# Designing a minibinder for a putative restriction endonuclease domain

The target is a putative restriction endonuclease domain-containing protein from Micromonosporaceae.

Target sequence: MAGGWTTDDLDAFPEDGYRRELLDGVLMTSPSPTNIHQIIAGRLMVALEESCPDDLQVTQGVEIRVSKRRSFIPDVLVTTGTQRRTSKYEPHEVMLAVEIVSDGSQTMDRITKPALYAQAGIPYYWRIETDKVIVVHTQKIDLTDEIYQPTGQFADVVKIDEPWPISSLVSRLTPRHYRAG

Starting minibinder: MKPKPDFSIKSAVEADEKAKKENGGKPGWVIFPDPNKPIVISDEEEFAKFIDFVEKEIEKLKKEQ

Modelled complex:
Amino acid sequence: MAGGWTTDDLDAFPEDGYRRELLDGVLMTSPSPTNIHQIIAGRLMVALEESCPDDLQVTQGVEIRVSKRRSFIPDVLVTTGTQRRTSKYEPHEVMLAVEIVSDGSQTMDRITKPALYAQAGIPYYWRIETDKVIVVHTQKIDLTDEIYQPTGQFADVVKIDEPWPISSLVSRLTPRHYRAG
Amino acid sequence: MKPKPDFSIKSAVEADEKAKKENGGKPGWVIFPDPNKPIVISDEEEFAKFIDFVEKEIEKLKKEQ
Repeated sequence: MAGGWTTDDLDAFPEDGYRRELLDGVLMTSPSPTNIHQIIAGRLMVALEESCPDDLQVTQGVEIRVSKRRSFIPDVLVTTGTQRRTSKYEPHEVMLAVEIVSDGSQTMDRITKPALYAQAGIPYYWRIETDKVIVVHTQKIDLTDEIYQPTGQFADVVKIDEPWPISSLVSRLTPRHYRAG
Repeated sequence: MKPKPDFSIKSAVEADEKAKKENGGKPGWVIFPDPNKPIVISDEEEFAKFIDFVEKEIEKLKKEQ
């Protein structure tokens, strides 16, 4: 019981709009998202919702409470939830976690979160790269090794059969007049 | 498990507010490895090194238990 932070500590923070996450007792406040990031997240939610099965829910920015000392907030989520009112999910309620990579989150989204989401047993993980062009990287858990295996890399059309049949133009995620720097 | 005392929570909130103002709205992580010792990291390479360091230190502590 080191002197680290816990999910009880998270519950004690005011609702001040900061996104606070826990990495094994280390409290982290993420940088504010850009407008581009938020637009992509919103368009992704719409694209996923169009074909999302009735027994799943698409949402955004809701905490996944992995343990007392490990908690993360994906940009977009698909959950199997019971439709209860909640500010947080347990890992078994999450079908897909999505992170949209920005300048301040590259290591977190490419390395740290996928490793931790896989250890938590979350079946699918998408990473959306936004440098130059938008590329959707899809991944599925290998439960034996508790790591994600790539299932696709899409720059034009996301076309996959899991977690459900999804066919969507990547251009739908692209903000109006978007030019990657 | 009880949350940390009010002064620790208030200190973390104040550190978040200060970092936001001083960083001019630019992206940056505020990290609290210790309730009273916030660290602001805006450089992706420095952030990656810090996260790697934290993960390795945590693994050492788990093995010593």

All structures and binding outcomes here are computed predictions, with none measured in the laboratory.

## The strand and the N-terminal region

We began with I31V, in the binder's strand, where Ile31 rested against the target's Met28. Predicted binding was improved, and this design became the incumbent. Valine kept the contact, so the contacts offered little explanation, although its short, branched side chain generally suits strands.

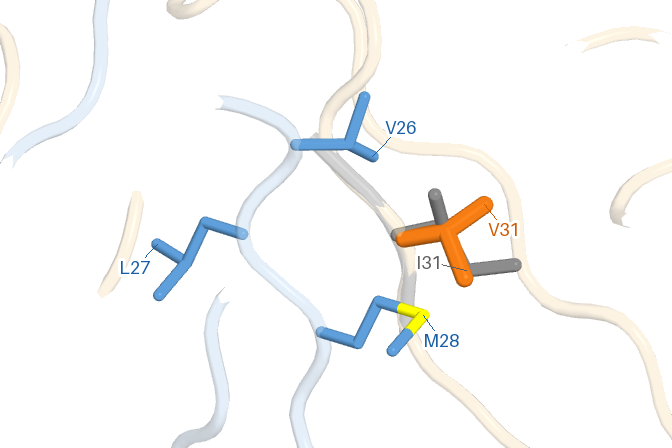
I31V near target Val26, Leu27 and Met28, with the old side chain gray, the new one orange and target residues blue. Dashes in these pictures mark polar contacts in a single prediction; the discussion ignores those that don't recur across predictions.

Round two combined K4T+I9H+E17L. The binder's Lys4 had no stable contact at this point, Ile9 lay against target Asp9, Ala12 and Phe13, and Glu17 hydrogen-bonded to target Tyr18. The variant was a far poorer predicted binder and could not be placed reliably. Polar histidine may have suited the Phe13 patch badly, but no single replacement could be blamed.

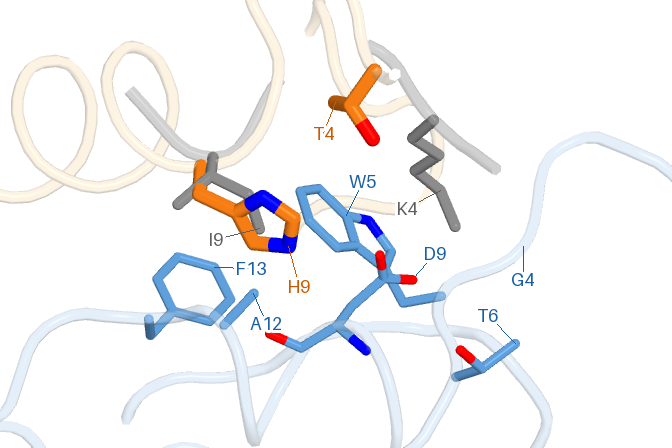
I9H and K4T near target Trp5, Asp9, Ala12 and Phe13.

Next came G28V, at a binder loop glycine that only grazed target Thr29, Ser30 and Pro31. It ranked better and was kept. Valine made no closer contact, though the binder's Lys4 regained a backbone hydrogen bond to target Asp9. Perhaps replacing the flexible glycine steadied the approach to the strand.

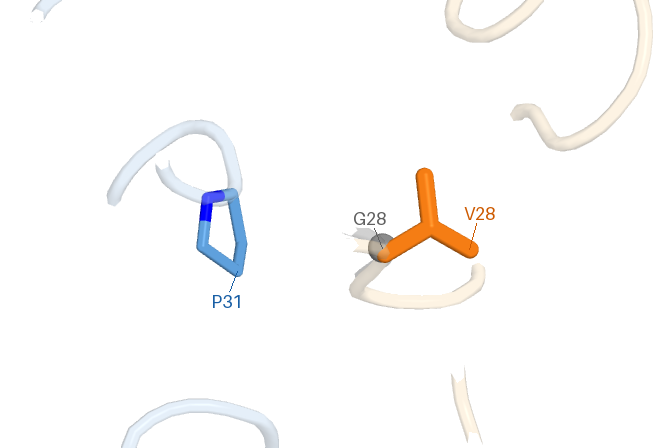
G28V beside target Pro31.

## The first helix

Round four tried I9P, where the binder's isoleucine touched target Ala12 and Phe13. This was predicted to weaken binding greatly. Proline reached the same residues, but the binder's Lys4 lost its hold on target Gly4 and Trp5. Proline restricts the backbone and lacks an amide hydrogen, so it may have distorted the start of the helix.

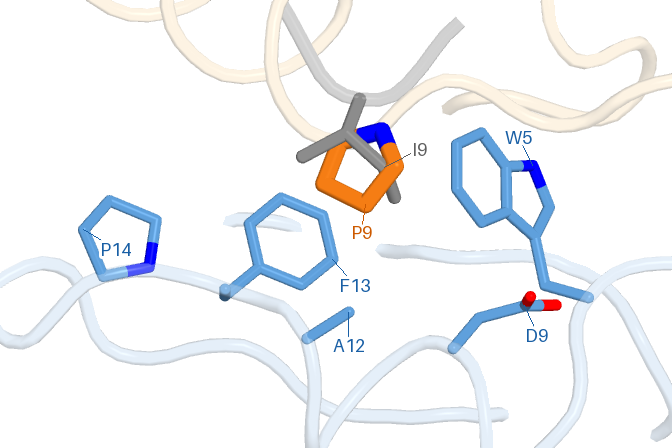
I9P near target Trp5, Asp9, Ala12, Phe13 and Pro14.

With F7E, we came to a binder phenylalanine that had no consistent partner on the target. Predicted binding was essentially unchanged, and the incumbent stayed. Glutamate found no partner either, which probably explained why so different a side chain was tolerated.

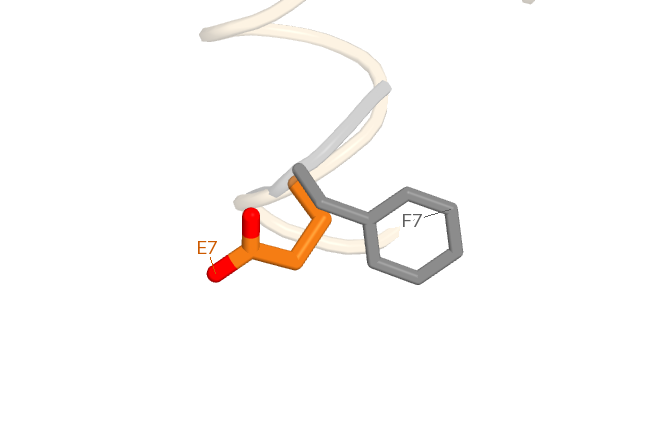
F7E, with no target residue close enough to be drawn.

Round six was D16I. The binder's Asp16 touched target Tyr18, formed a salt bridge with Arg20 and hydrogen-bonded to Thr29. The replacement was computed to be strongly unfavorable. Isoleucine still met Tyr18 and Thr29 but made neither polar bond, and the binder's Trp29 lost contact with target Met28, Thr29 and Gly104. That knock-on change suggested the side chain might be too bulky here.

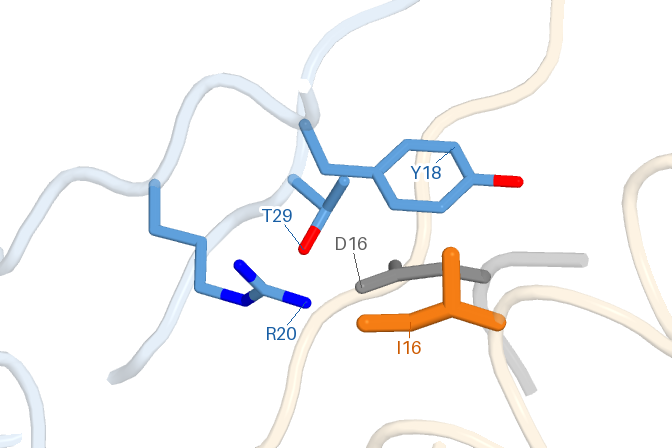
D16I among target Tyr18, Arg20 and Thr29.

A turn earlier in the helix, V13L replaced a valine lying against target Phe13 and Pro14. Predicted binding was sharply reduced. Leucine touched the same residues, so the contacts did not explain the loss; its longer reach may have fitted a tight space poorly.

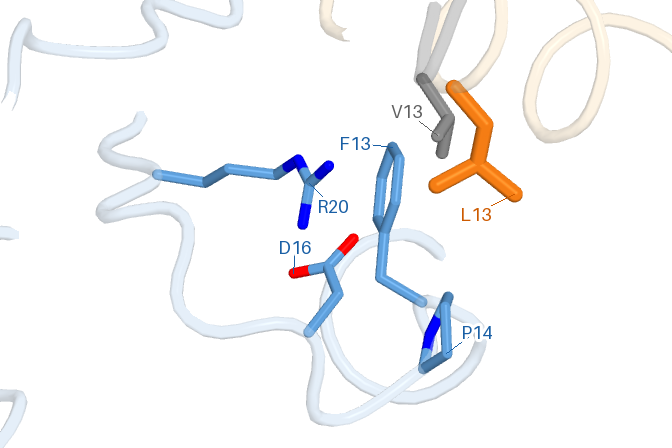
V13L near target Phe13, Pro14, Asp16 and Arg20.

## The second helix

Round eight tested E44A. The binder's glutamate lay against target Gly104 and Gln106, hydrogen-bonding to the backbone of Gly104 and Thr107 and to the Thr107 side chain. The variant ranked worse. Alanine only brushed target Asp103 and Gly104. Backbone amides at the start of a helix welcome a carboxylate, and a methyl group presumably could not stand in for one.

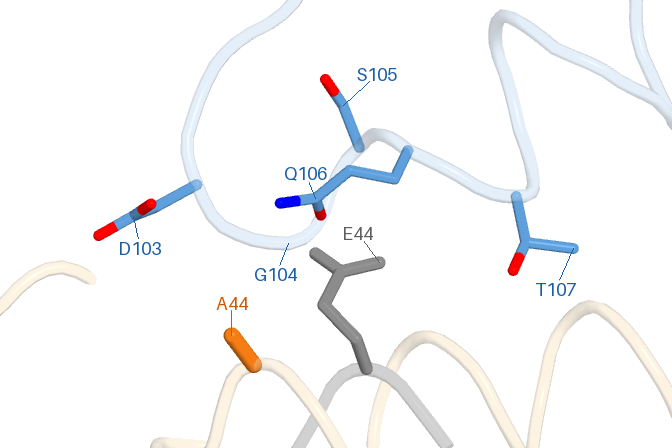
E44A beside the target stretch from Asp103 to Thr107.

Farther along, E55L replaced a binder glutamate that scarcely reached target Thr112. It made no real difference to predicted binding and was not adopted. Leucine found target Leu23, but that hydrophobic contact apparently added little.

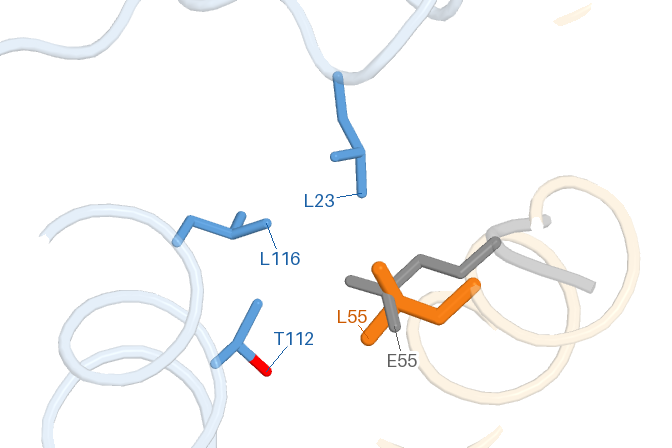
E55L near target Leu23, Thr112 and Leu116.

Round ten brought S8T+I51V+E55Y. In the binder, Ser8 grazed target Trp5, Ile51 rested on target Thr112, and Glu55 lay just at the edge of that threonine. The combination was a better predicted binder and became the incumbent.

Thr8 remained marginal, while Val51 now met target Met108. Tyr55 spread over target Thr112, Ala115 and Leu116 and hydrogen-bonded to Gln119. A ring with a polar tip seemed well matched to that surface, but the gain could not be assigned to any one replacement.

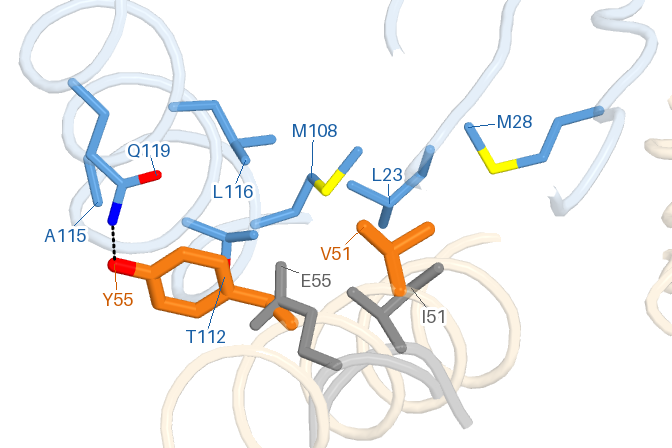
I51V and E55Y near target Met108, Thr112, Ala115, Leu116 and Gln119.

## Contacts around the target's Trp5, Pro31 and Leu116

Back in the first helix, A12M replaced a binder alanine nestled against target Trp5 and Phe13. The variant ranked far worse, and no dependable bound arrangement emerged. Most likely, those aromatic rings left room for a methyl group but not for methionine's long chain.

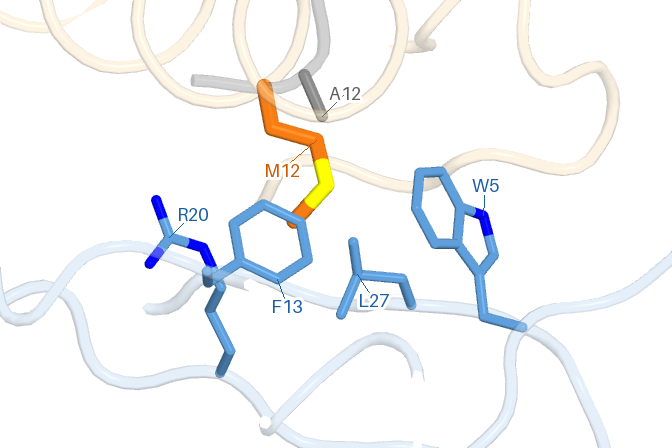
A12M laid onto the earlier design's pose, near target Trp5, Phe13, Arg20 and Leu27.

Round twelve, W29M, concerned the binder's strand tryptophan, which covered target Ser30 and Pro31. Predicted binding was reduced. Methionine touched target Met28, Thr29 and Ser30 but left Pro31. Aromatic rings stack well against proline, and a flexible chain was probably a poor substitute.

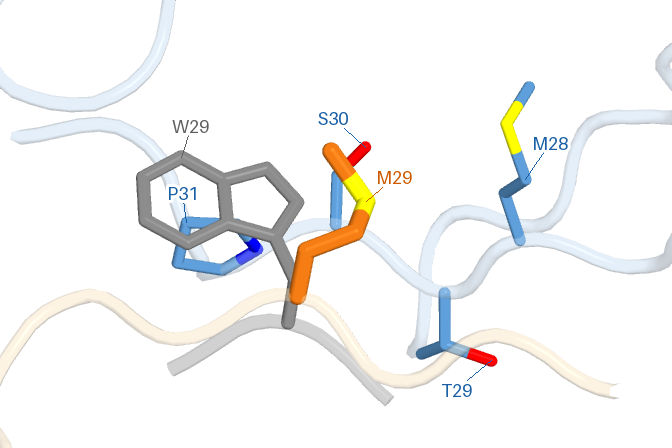
W29M beside target Met28, Thr29, Ser30 and Pro31.

Then Y55L removed the binder tyrosine that covered target Thr112, Ala115 and Leu116 and bonded to Gln119. It ranked about the same, so the incumbent kept its tyrosine. Leucine again met only target Leu23. Despite its broad footprint, the tyrosine appeared dispensable, which cautioned against crediting it with the gain in round ten.

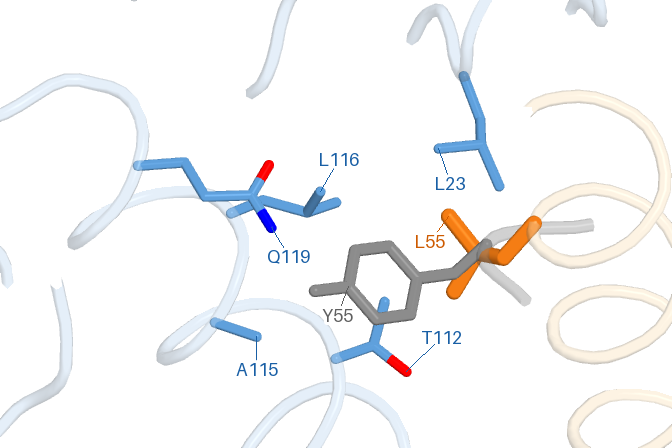
Y55L near target Leu23, Thr112, Ala115, Leu116 and Gln119.

## The Tyr18 patch and the neighboring strand

Round fourteen combined P3I+K4E+D16T. The binder's Pro3 touched target Ala12, and Lys4 lay along Trp5, with a hydrogen bond to Gly4 and a salt bridge to Asp9. Binder Asp16 still touched target Tyr18 and bonded to Arg20 and Thr29. Predicted binding was about unchanged, and the incumbent stood.

Ile3 and Glu4 made no lasting contacts, and Thr16 kept only target Tyr18. Meanwhile, the binder's Glu45 gained a hydrogen bond to target Thr107. Either the salt bridges mattered little, or losses and gains offset each other.

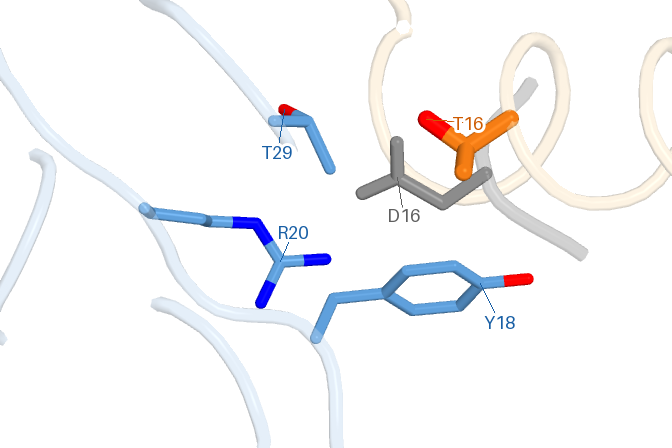
D16T among target Tyr18, Arg20 and Thr29.

We returned to the binder's strand with V31E, where valine sat against target Met28. This was computed to be highly unfavorable, leaving no credible placement on the target. Both isoleucine and valine had been accommodated here, so pressing a charge against methionine was the likely problem.

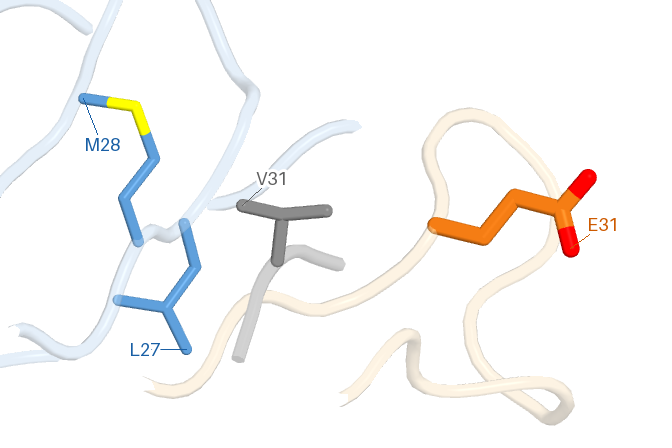
V31E laid onto the earlier design's pose, beside target Leu27 and Met28.

In round sixteen, E17Q replaced a binder glutamate resting on target Tyr18. Predicted binding held level, and the replacement was set aside. Glutamine kept the contact, suggesting that the charge was not needed.

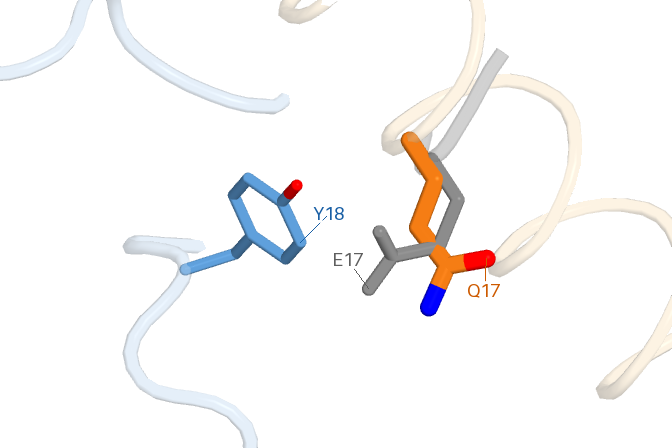
E17Q beside target Tyr18.

Round seventeen was D16V, again replacing the binder aspartate that touched target Tyr18 and bonded to Arg20 and Thr29. This was predicted to strengthen binding, and it was carried forward. Valine lay against Tyr18 and Thr29 without the polar bonds. Elsewhere, the binder's Glu45 hydrogen-bonded to target Gln106 and Thr107, and Val51 reached target Met28, while Val31 lost that contact.

Why had isoleucine fared so differently? Valine, like threonine, is smaller and may have fitted where an extra carbon did not. Isoleucine had been tried on an earlier incumbent, however, so size remained an inference.

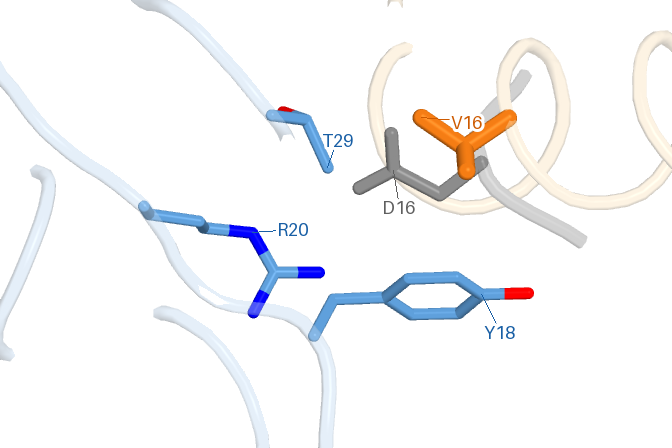
D16V among target Tyr18, Arg20 and Thr29.

## The interface as a whole

The best design overall carried S8T+D16V+G28V+I31V+I51V+E55Y. It was a far better predicted binder than the start, with a confidently modelled interface.

Final sequence: MKPKPDFTIKSAVEAVEKAKKENGGKPVWVVFPDPNKPIVISDEEEFAKFVDFVYKEIEKLKKEQ

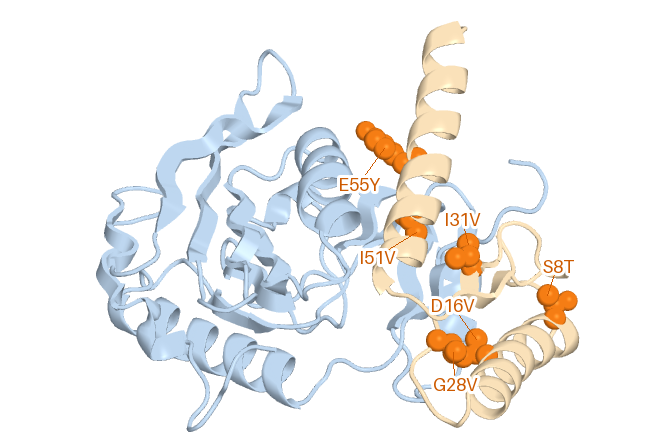
The whole final complex, with the target pale blue, the binder pale orange and side chains that differ from the start as orange spheres.

The predictions favored compact, nonpolar side chains along the binder's first helix: Ile9, Ala12 and Val13 around target Phe13, and Val16 against target Tyr18 and Thr29. They disfavored proline at position 9 and larger replacements at 12, 13 and 16.

The binder's strand paired with the target through backbone hydrogen bonds, from Val30 to target Thr29 and from Phe32 to target Leu27. Around that pairing, the predictions favored valine over glycine at binder position 28, tryptophan at 29 against target Pro31, and valine, rather than a negative charge, at 31.

In the second helix, they favored glutamate over alanine at binder position 44, near target Gly104. Glu45 bonded to the same region, while Phe47 and Val51 covered target Met28 and Met108, though these were not tested singly. Positions 7, 17 and 55 were more forgiving. Above all, the predictions favored a close fit without crowding over simply adding contacts or preserving salt bridges.